Scientist: The target is a histidine phosphatase family protein from Actinomycetota.

Target sequence: MTLYLVRHGSAGARDDSDPHDDDRPLDPIGHQQAERIRDWLVHESPVVVRSSPYRRCVQTVDPLAAALGLDVVVDERLAEGTPIEESWALVEELVTTTAVLCSHGDVIPELVSRAQRRGMVVPGKSGCSKGSVWALRHWDDRTFATGLYTPVRV

Starting binder: NEEEEDEELIEELKRFLEDQEEDDDDYELEMYLAALIGRLVERRGESVYDKFTPQQRKILERYYEFYKSMSPEQKERFRRDR

The two are predicted to dock like this:
Amino acid sequence: MTLYLVRHGSAGARDDSDPHDDDRPLDPIGHQQAERIRDWLVHESPVVVRSSPYRRCVQTVDPLAAALGLDVVVDERLAEGTPIEESWALVEELVTTTAVLCSHGDVIPELVSRAQRRGMVVPGKSGCSKGSVWALRHWDDRTFATGLYTPVRV
Amino acid sequence: NEEEEDEELIEELKRFLEDQEEDDDDYELEMYLAALIGRLVERRGESVYDKFTPQQRKILERYYEFYKSMSPEQKERFRRDR
């Protein structure tokens, strides 16, 4: 079992005046990142693909889900600004499966930080670049034993 | 205790600052990192910057300015126990 935390890909500049930032799509770099993520994670055979409702998040994992014959399941607990307890509860629901969760640059570091405070070892670098993937492995009732961070550059 | 928590936050900041690719529209991560440095500065004052390189300090000072612009609700979101 491995839990993959995917930050949405590149999506261009935020327009602070736009009340519908949740509709901002991936840019061309972000779409290339989504294809790289598909090409990689399809071989890990995830059985669950969940995403924040934000369009850029759904778009990031759409190619992977299509290649697997799965639907992207929207989960509000992955949305930008979600309290840690809600997103952590989702993690706990999925620890017995190989799953992909797509979310944001505020949610993912908070999840990783909690896992680390509870004992998760990160043998490589940490980060949360757009399009990156955290692989969390070997759940022990409180946390994962290891986490591996991989940026996806195009 | 607070000192152990602060040391953990400092190390977290260092890791994210070293591994982060520069991105001029990284609002979500900026909000997260701004909350971390904001909490540290509120508790220990500007002496916390002595734990970082000059380049890291420059980046964190920008994040601290962003923190000061955050709403009370945004700031409260990141005050929870970790």
């Amino acid at each position: 079992m491995t839990l993959y935390l995917v930050r949405h890909g590149s999506a261009g500049a935020r327009d602070d005046s736009d009340p519908h930032d949740d509709d901002r799509p991936l840019d061309p770099i972000g779409h290339q990142q989504a294809e790289r993520i598909r090409d990689w994670l399809v071989h890990e055979s995830p059985v669950v693909v969940r995403s924040s409702p934000y369009r850029r998040c759904v778009q990031t994992v759409d190619p992977l889900a299509a290649a697997l014959g799965l639907d992207v399941v929207v989960d509000e607990r992955l949305a930008e600004g979600t309290p840690i307890e809600e997103s952590w509860a989702l993690v706990e629901e999925l620890v017995t499966t190989t799953a992909v969760l797509c979310s944001h640059g505020d949610v993912i570091p908070e999840l990783v930080s909690r896992a680390q405070r509870r004992g998760m070892v990160v043998p490589g670098k940490s980060g949360c670049s757009k399009g990156s993937v955290w692989a969390l492995r070997h759940w022990d009732d409180r946390t994962f034993a290891t986490g591996l961070y991989t940026p996806v550059r195009v | 205790n607070e000192e152990e928590e602060d040391e953990e936050l400092i190390e977290e900041l260092k890791r994210f600052l070293e591994d982060q690719e520069e991105d001029d529209d990284d609002y979500e991560l900026e909000m997260y990192l701004a909350a971390l440095i904001g909490r540290l500065v509120e508790r220990r004052g500007e002496s916390v910057y002595d734990k970082f390189t000059p380049q890291q300090r420059k980046i964190l000072e920008r994040y601290y300015e962003f923190y000061k612009s955050m709403s009370p609700e945004q700031k409260e979101r990141f005050r929870r126990d970790r």

All structures and effects here are computed, and none has been confirmed by experiment.

What does F16L/E18R/D25E do to the binder?

Colleague: It is predicted to be severely damaging, with no reliable binding arrangement. Originally, binder F16 rests against target P109 and G127, the D25 backbone hydrogen-bonds to target K130, and E18 makes no lasting contact. Losing the aromatic ring may matter, but the edits can't be separated.

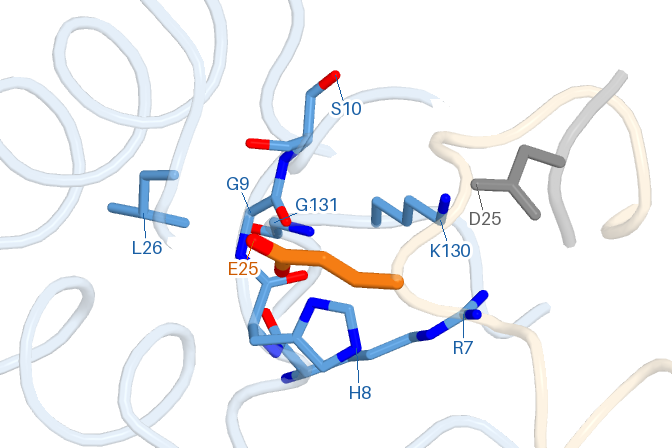
D25E is overlaid on the earlier pose near target R7 and K130, with the old side chain gray, the new one orange and target residues blue. These views use one predicted model apiece and draw its polar contacts as dashes; a bond that most other predictions lack is treated as absent in the text.

Scientist: How about R15K/M31R/D81T?

Colleague: That comes out ahead in the prediction and becomes the parent sequence. In the binder's first helix, position 15 leaves target Q116 for V122 and S126, and hydrogen-bonds to the G124 backbone. In the second helix, R31 trades methionine's contact with target D106 for a salt bridge to E80, despite the nearby positive R14. Binder T81 adds a hydrogen bond to target R114. Any of these could contribute.

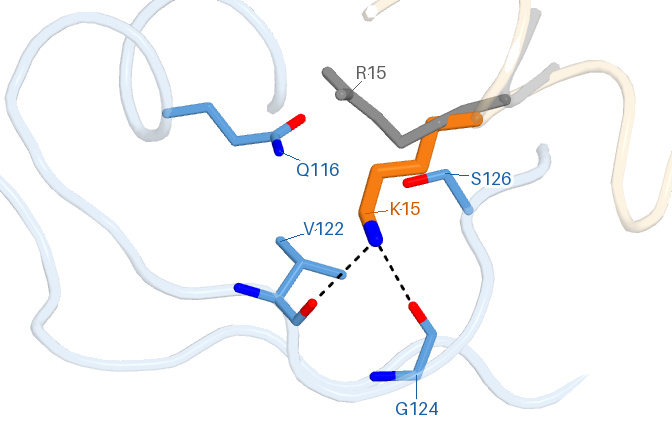
R15K is shown with target Q116, V122, G124 and S126.

Scientist: And D19L/D25V/L29M on that parent?

Colleague: It is predicted to be highly deleterious, and no dependable complex emerges. In the parent, binder D19 hydrogen-bonds to target Y149 and pairs with R153, D25 pairs with target K130, and L29 touches target P109 and C128. Hydrophobic replacements for the aspartates can't form those salt bridges, a plausible cost.

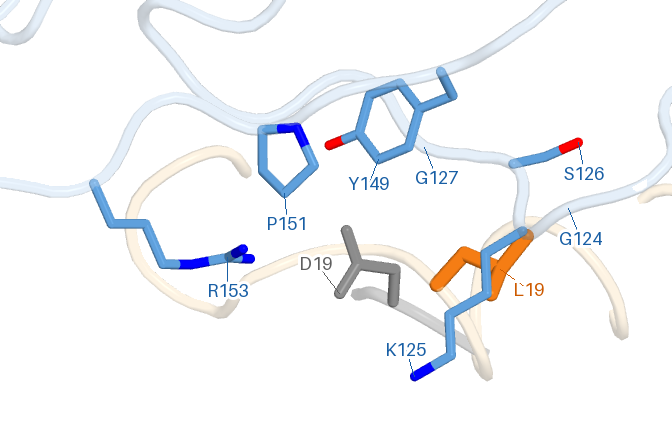
D19L is overlaid on the earlier pose near target K125, Y149 and R153.

Scientist: What happens with K15V alone?

Colleague: The design is predicted to bind much more weakly. Valine still touches target S126 but loses V122 and the hydrogen bond to G124, while binder D19 loses target Y149. This loop of the target seems to suit a long side chain with a hydrogen-bond donor at its tip.

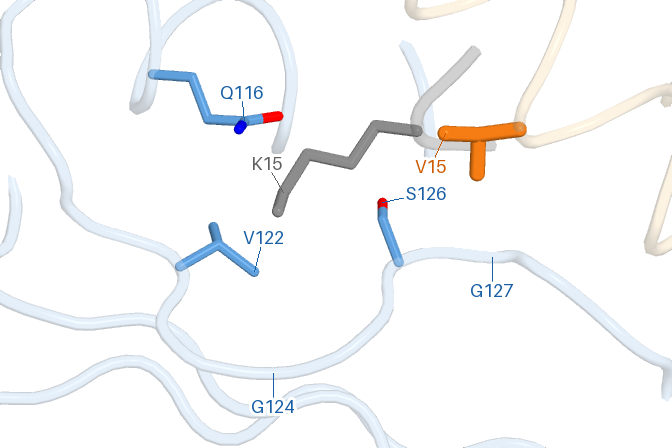
K15V is shown with target V122, G124 and S126.

Scientist: What about D26Q/Y27D/R31N?

Colleague: It falls far behind in the prediction, with its placement uncertain. The edits remove the charges that pair binder D26 with target R7 and K130, and binder R31 with target E80. The ring of binder Y27, which lies against target R14, also goes. Lost charge pairing is a likely contributor.

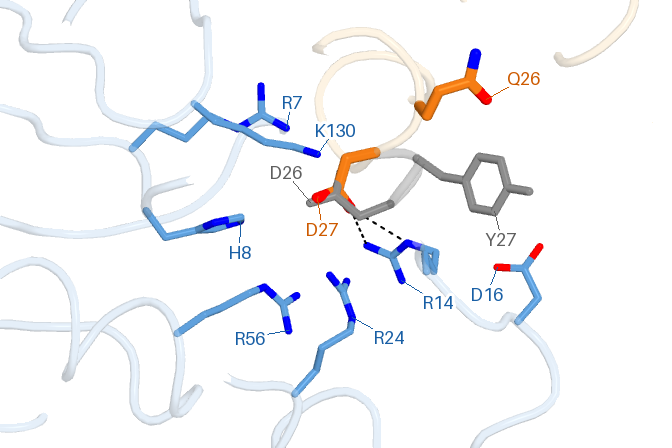
Y27D and D26Q are shown with target R7, R14, D16 and K130.

Scientist: How does E21N fare?

Colleague: It is predicted to be deleterious. Binder E21, in the loop after the first helix, forms a salt bridge with target R153, whereas the shorter, neutral asparagine finds no steady partner. Binder D26 also loses its bridge to target K130. Negative charge appears useful here.

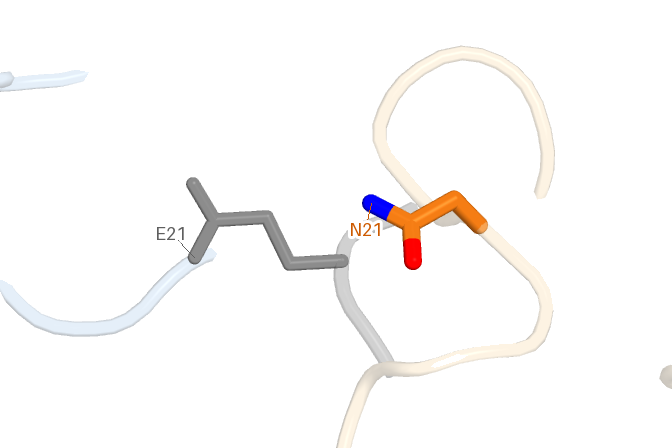
E21N is shown with the old binder overlaid on the new pose and no target residue near enough to draw.

Scientist: And D26N/R31E/R77N?

Colleague: Much weaker binding is predicted, with no trustworthy arrangement. Binder position 26 loses the charge that suits target R7 and K130, and position 31 becomes acidic where it faced target E80. The binder also gives up R77, which hydrogen-bonds to the backbone of target G81 and T82. Each is a possible cause.

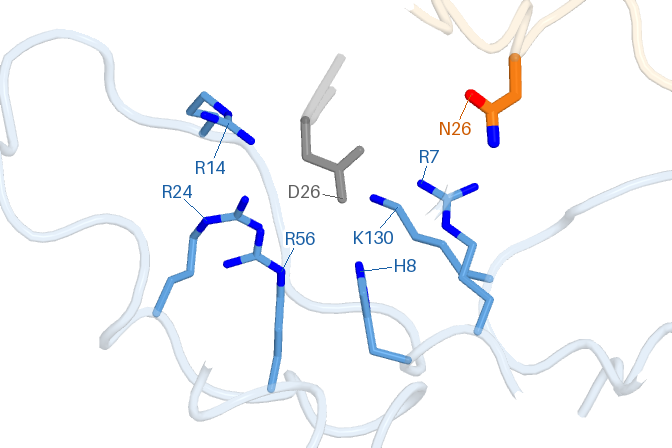
D26N is overlaid on the earlier pose near target R7, R14 and K130.

Scientist: What does D23Q/E28Y/Y32K do?

Colleague: It is predicted to be very damaging, and the binder's position is unresolved. Binder D23 has no stable contact, but Y32 leans on target P109 and E110. Binder E28 forms salt bridges with target R7 and R56, and hydrogen bonds with H8, H104 and the G105 backbone. A bulky, neutral tyrosine probably can't replace a carboxylate there, though it isn't tried alone.

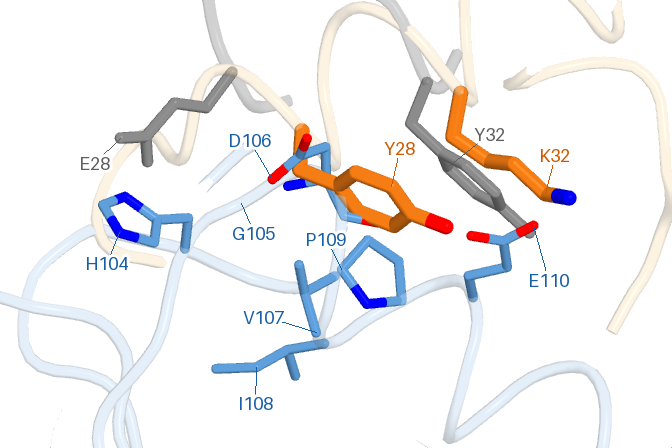
E28Y and Y32K are overlaid on the earlier pose near target H104, G105, P109 and E110.

Scientist: How about K15T/E21Q/R80K?

Colleague: This design comes out well behind in the prediction. Like valine, binder T15 keeps only target S126. Binder Q21 loses the bridge to target R153, and K80 no longer touches target R117. The first two losses echo the single edits at those positions.

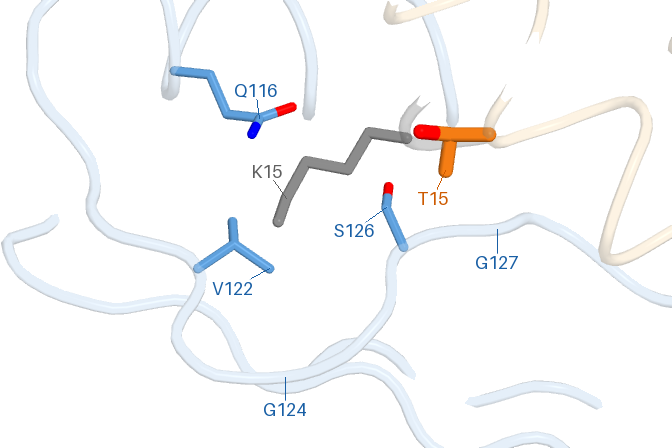
K15T is shown with target V122, G124 and S126.

Scientist: And E18R/D19E/R77E?

Colleague: The prediction is strongly deleterious, with no settled complex. Binder E18 only grazes target K125, but arginine could bring like charges together. Binder E19 keeps its charge yet may be too long for the fit with target Y149 and R153. Glutamate at binder 77 can't donate arginine's hydrogen bonds to the target backbone.

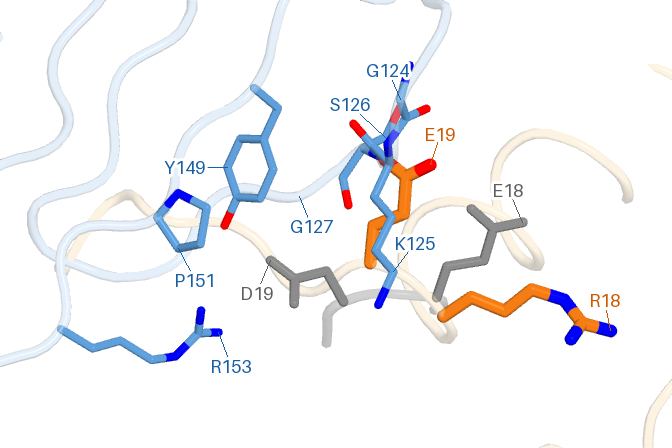
D19E and E18R are overlaid on the earlier pose near target K125, Y149 and R153.

Scientist: What comes of F16I/E21L/F78Y?

Colleague: It is predicted to bind far more weakly. Binder I16 loses the ring's contacts with target P109 and G127, and L21 loses target R153. Binder Y78 gains a hydrogen bond to target D106 but leaves E110. Given the other losses, that tyrosine can't be judged separately.

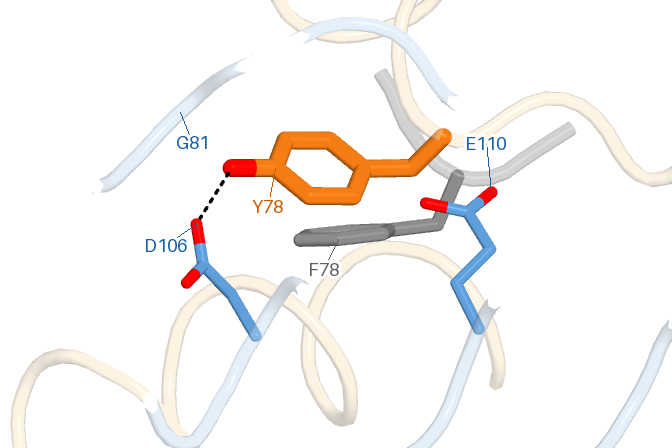
F78Y is shown with target G81, D106 and E110.

Scientist: What about R77N by itself?

Colleague: Even alone, it is predicted to be severely damaging. Asparagine loses the hydrogen bonds to the backbone of target G81 and T82, and neighboring binder F78 slips off target E110. Arginine's reach probably helps secure the binder's tail.

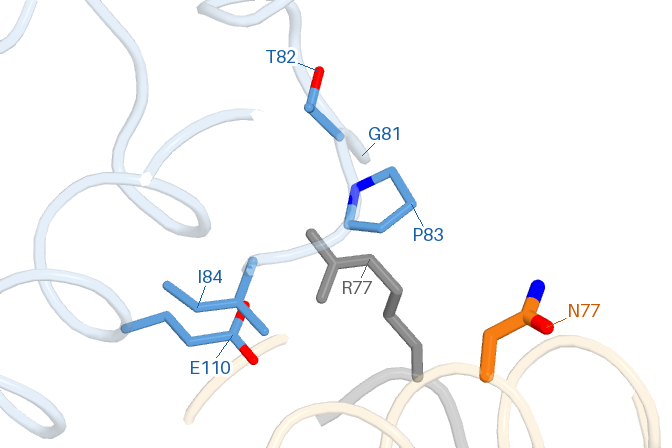
R77N is shown with target G81, T82 and E110.

Scientist: And F16Y?

Colleague: That is predicted to be beneficial, and it joins the parent sequence. Tyrosine keeps the contacts with target P109 and G127 and adds C128. Binder R80 gains a hydrogen bond to target S113, while R77 loses one to target G81 and meets D106. The new hydroxyl shows no hydrogen bond to the target, so the gain may come from a fuller aromatic fit.

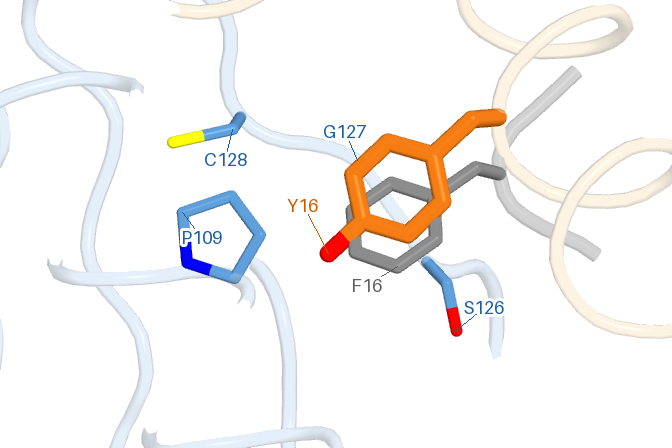
F16Y is shown with target P109, S126, G127 and C128.

Scientist: How does K15S/E21I/E28M compare with that parent?

Colleague: It trails far behind in the prediction. Binder S15 hydrogen-bonds to target S126, but I21 loses target R153. Binder M28 touches target E80, G105 and D106 without any of glutamate's bonds to the arginines and histidines. Nonpolar contact seems a poor substitute, although the other edits may share the cost.

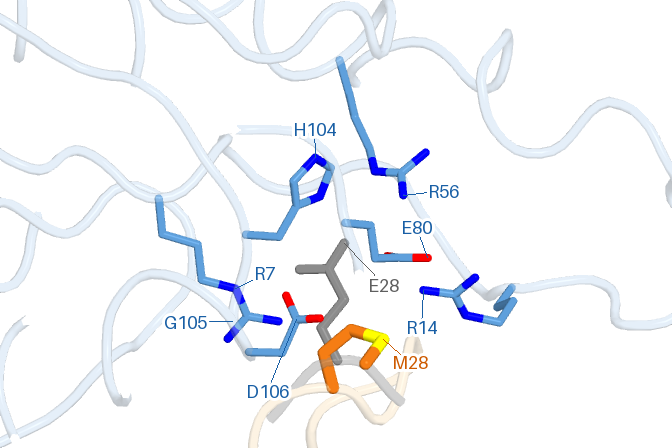
E28M is shown with target R7, R56, E80, H104 and G105.

Scientist: And Y27H/E28I/R77N?

Colleague: Binding is predicted to be much weaker. Binder H27 loses target R14, and I28 gives up glutamate's polar network just as methionine does. Binder N77 has no lasting contact, whereas this parent's arginine bonds to target T82 and pairs with D106 and E110. R77N is already costly alone, so the others' share is unclear.

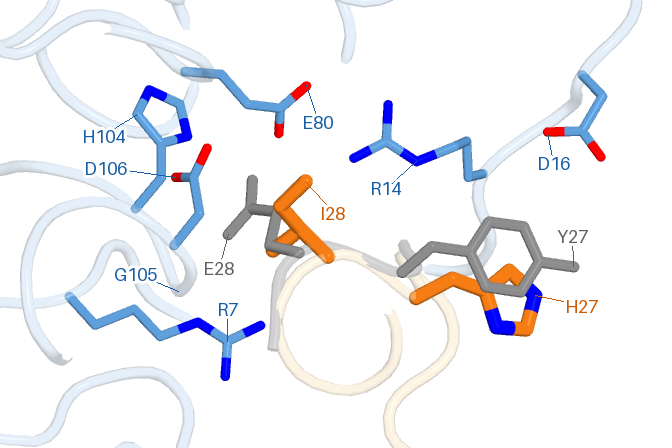
E28I and Y27H are shown with target R7, R14, H104 and G105.

Scientist: What does N1S/Y27R/L60A do?

Colleague: It is predicted to be advantageous and is carried forward. Binder R27 stays against target R14, despite their like charges, and adds a salt bridge to target D16. Binder K15 also hydrogen-bonds to the backbone of target V122 and G124. Positions 1 and 60 make no steady target contact before or after, so the new bridge is a plausible explanation, but indirect effects remain possible.

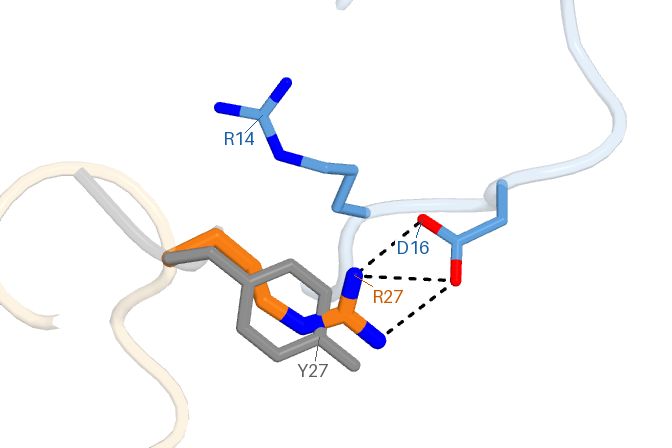
Y27R is shown with target R14 and D16.

Scientist: Which design is best overall?

Colleague: This one, carrying N1S/R15K/F16Y/Y27R/M31R/L60A/D81T. It comes out far ahead of the starting binder in the prediction, with a confidently modelled interface.

Final binder: SEEEEDEELIEELKKYLEDQEEDDDDRELERYLAALIGRLVERRGESVYDKFTPQQRKIAERYYEFYKSMSPEQKERFRRTR

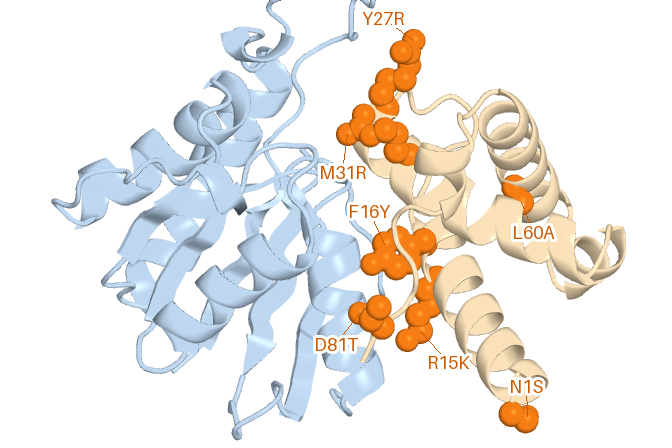
The whole final complex shows the target in pale blue, the binder in pale orange and side chains changed from the start as orange spheres.

Scientist: So what does this target want from a binder?

Colleague: The predictions favor acidic side chains facing its basic residues: binder E28 among target R7, R56, H8 and H104, D26 by target R7, and D19 by target Y149 and R153. Arginines suit its acidic patches, with binder R27 at target D16, R31 at target E80 and D106, and R77 at target E110.

They also favor a long donor such as lysine at binder 15 for the backbone of target V122 and G124, and tyrosine at binder 16 against target P109 and G127. Binder L29, Y32 and F78 add contact around target C128, P109 and E110, and T81 bonds to target R114.

Single edits give the firmest evidence, supporting Y16 and warning against valine at 15 and asparagine at 21 or 77, although E21 has no steady contact in the final model. Combined edits suggest also avoiding aliphatic residues at 16, neutralizing the acids at 19, 26 or 28, and making 31 or 77 acidic.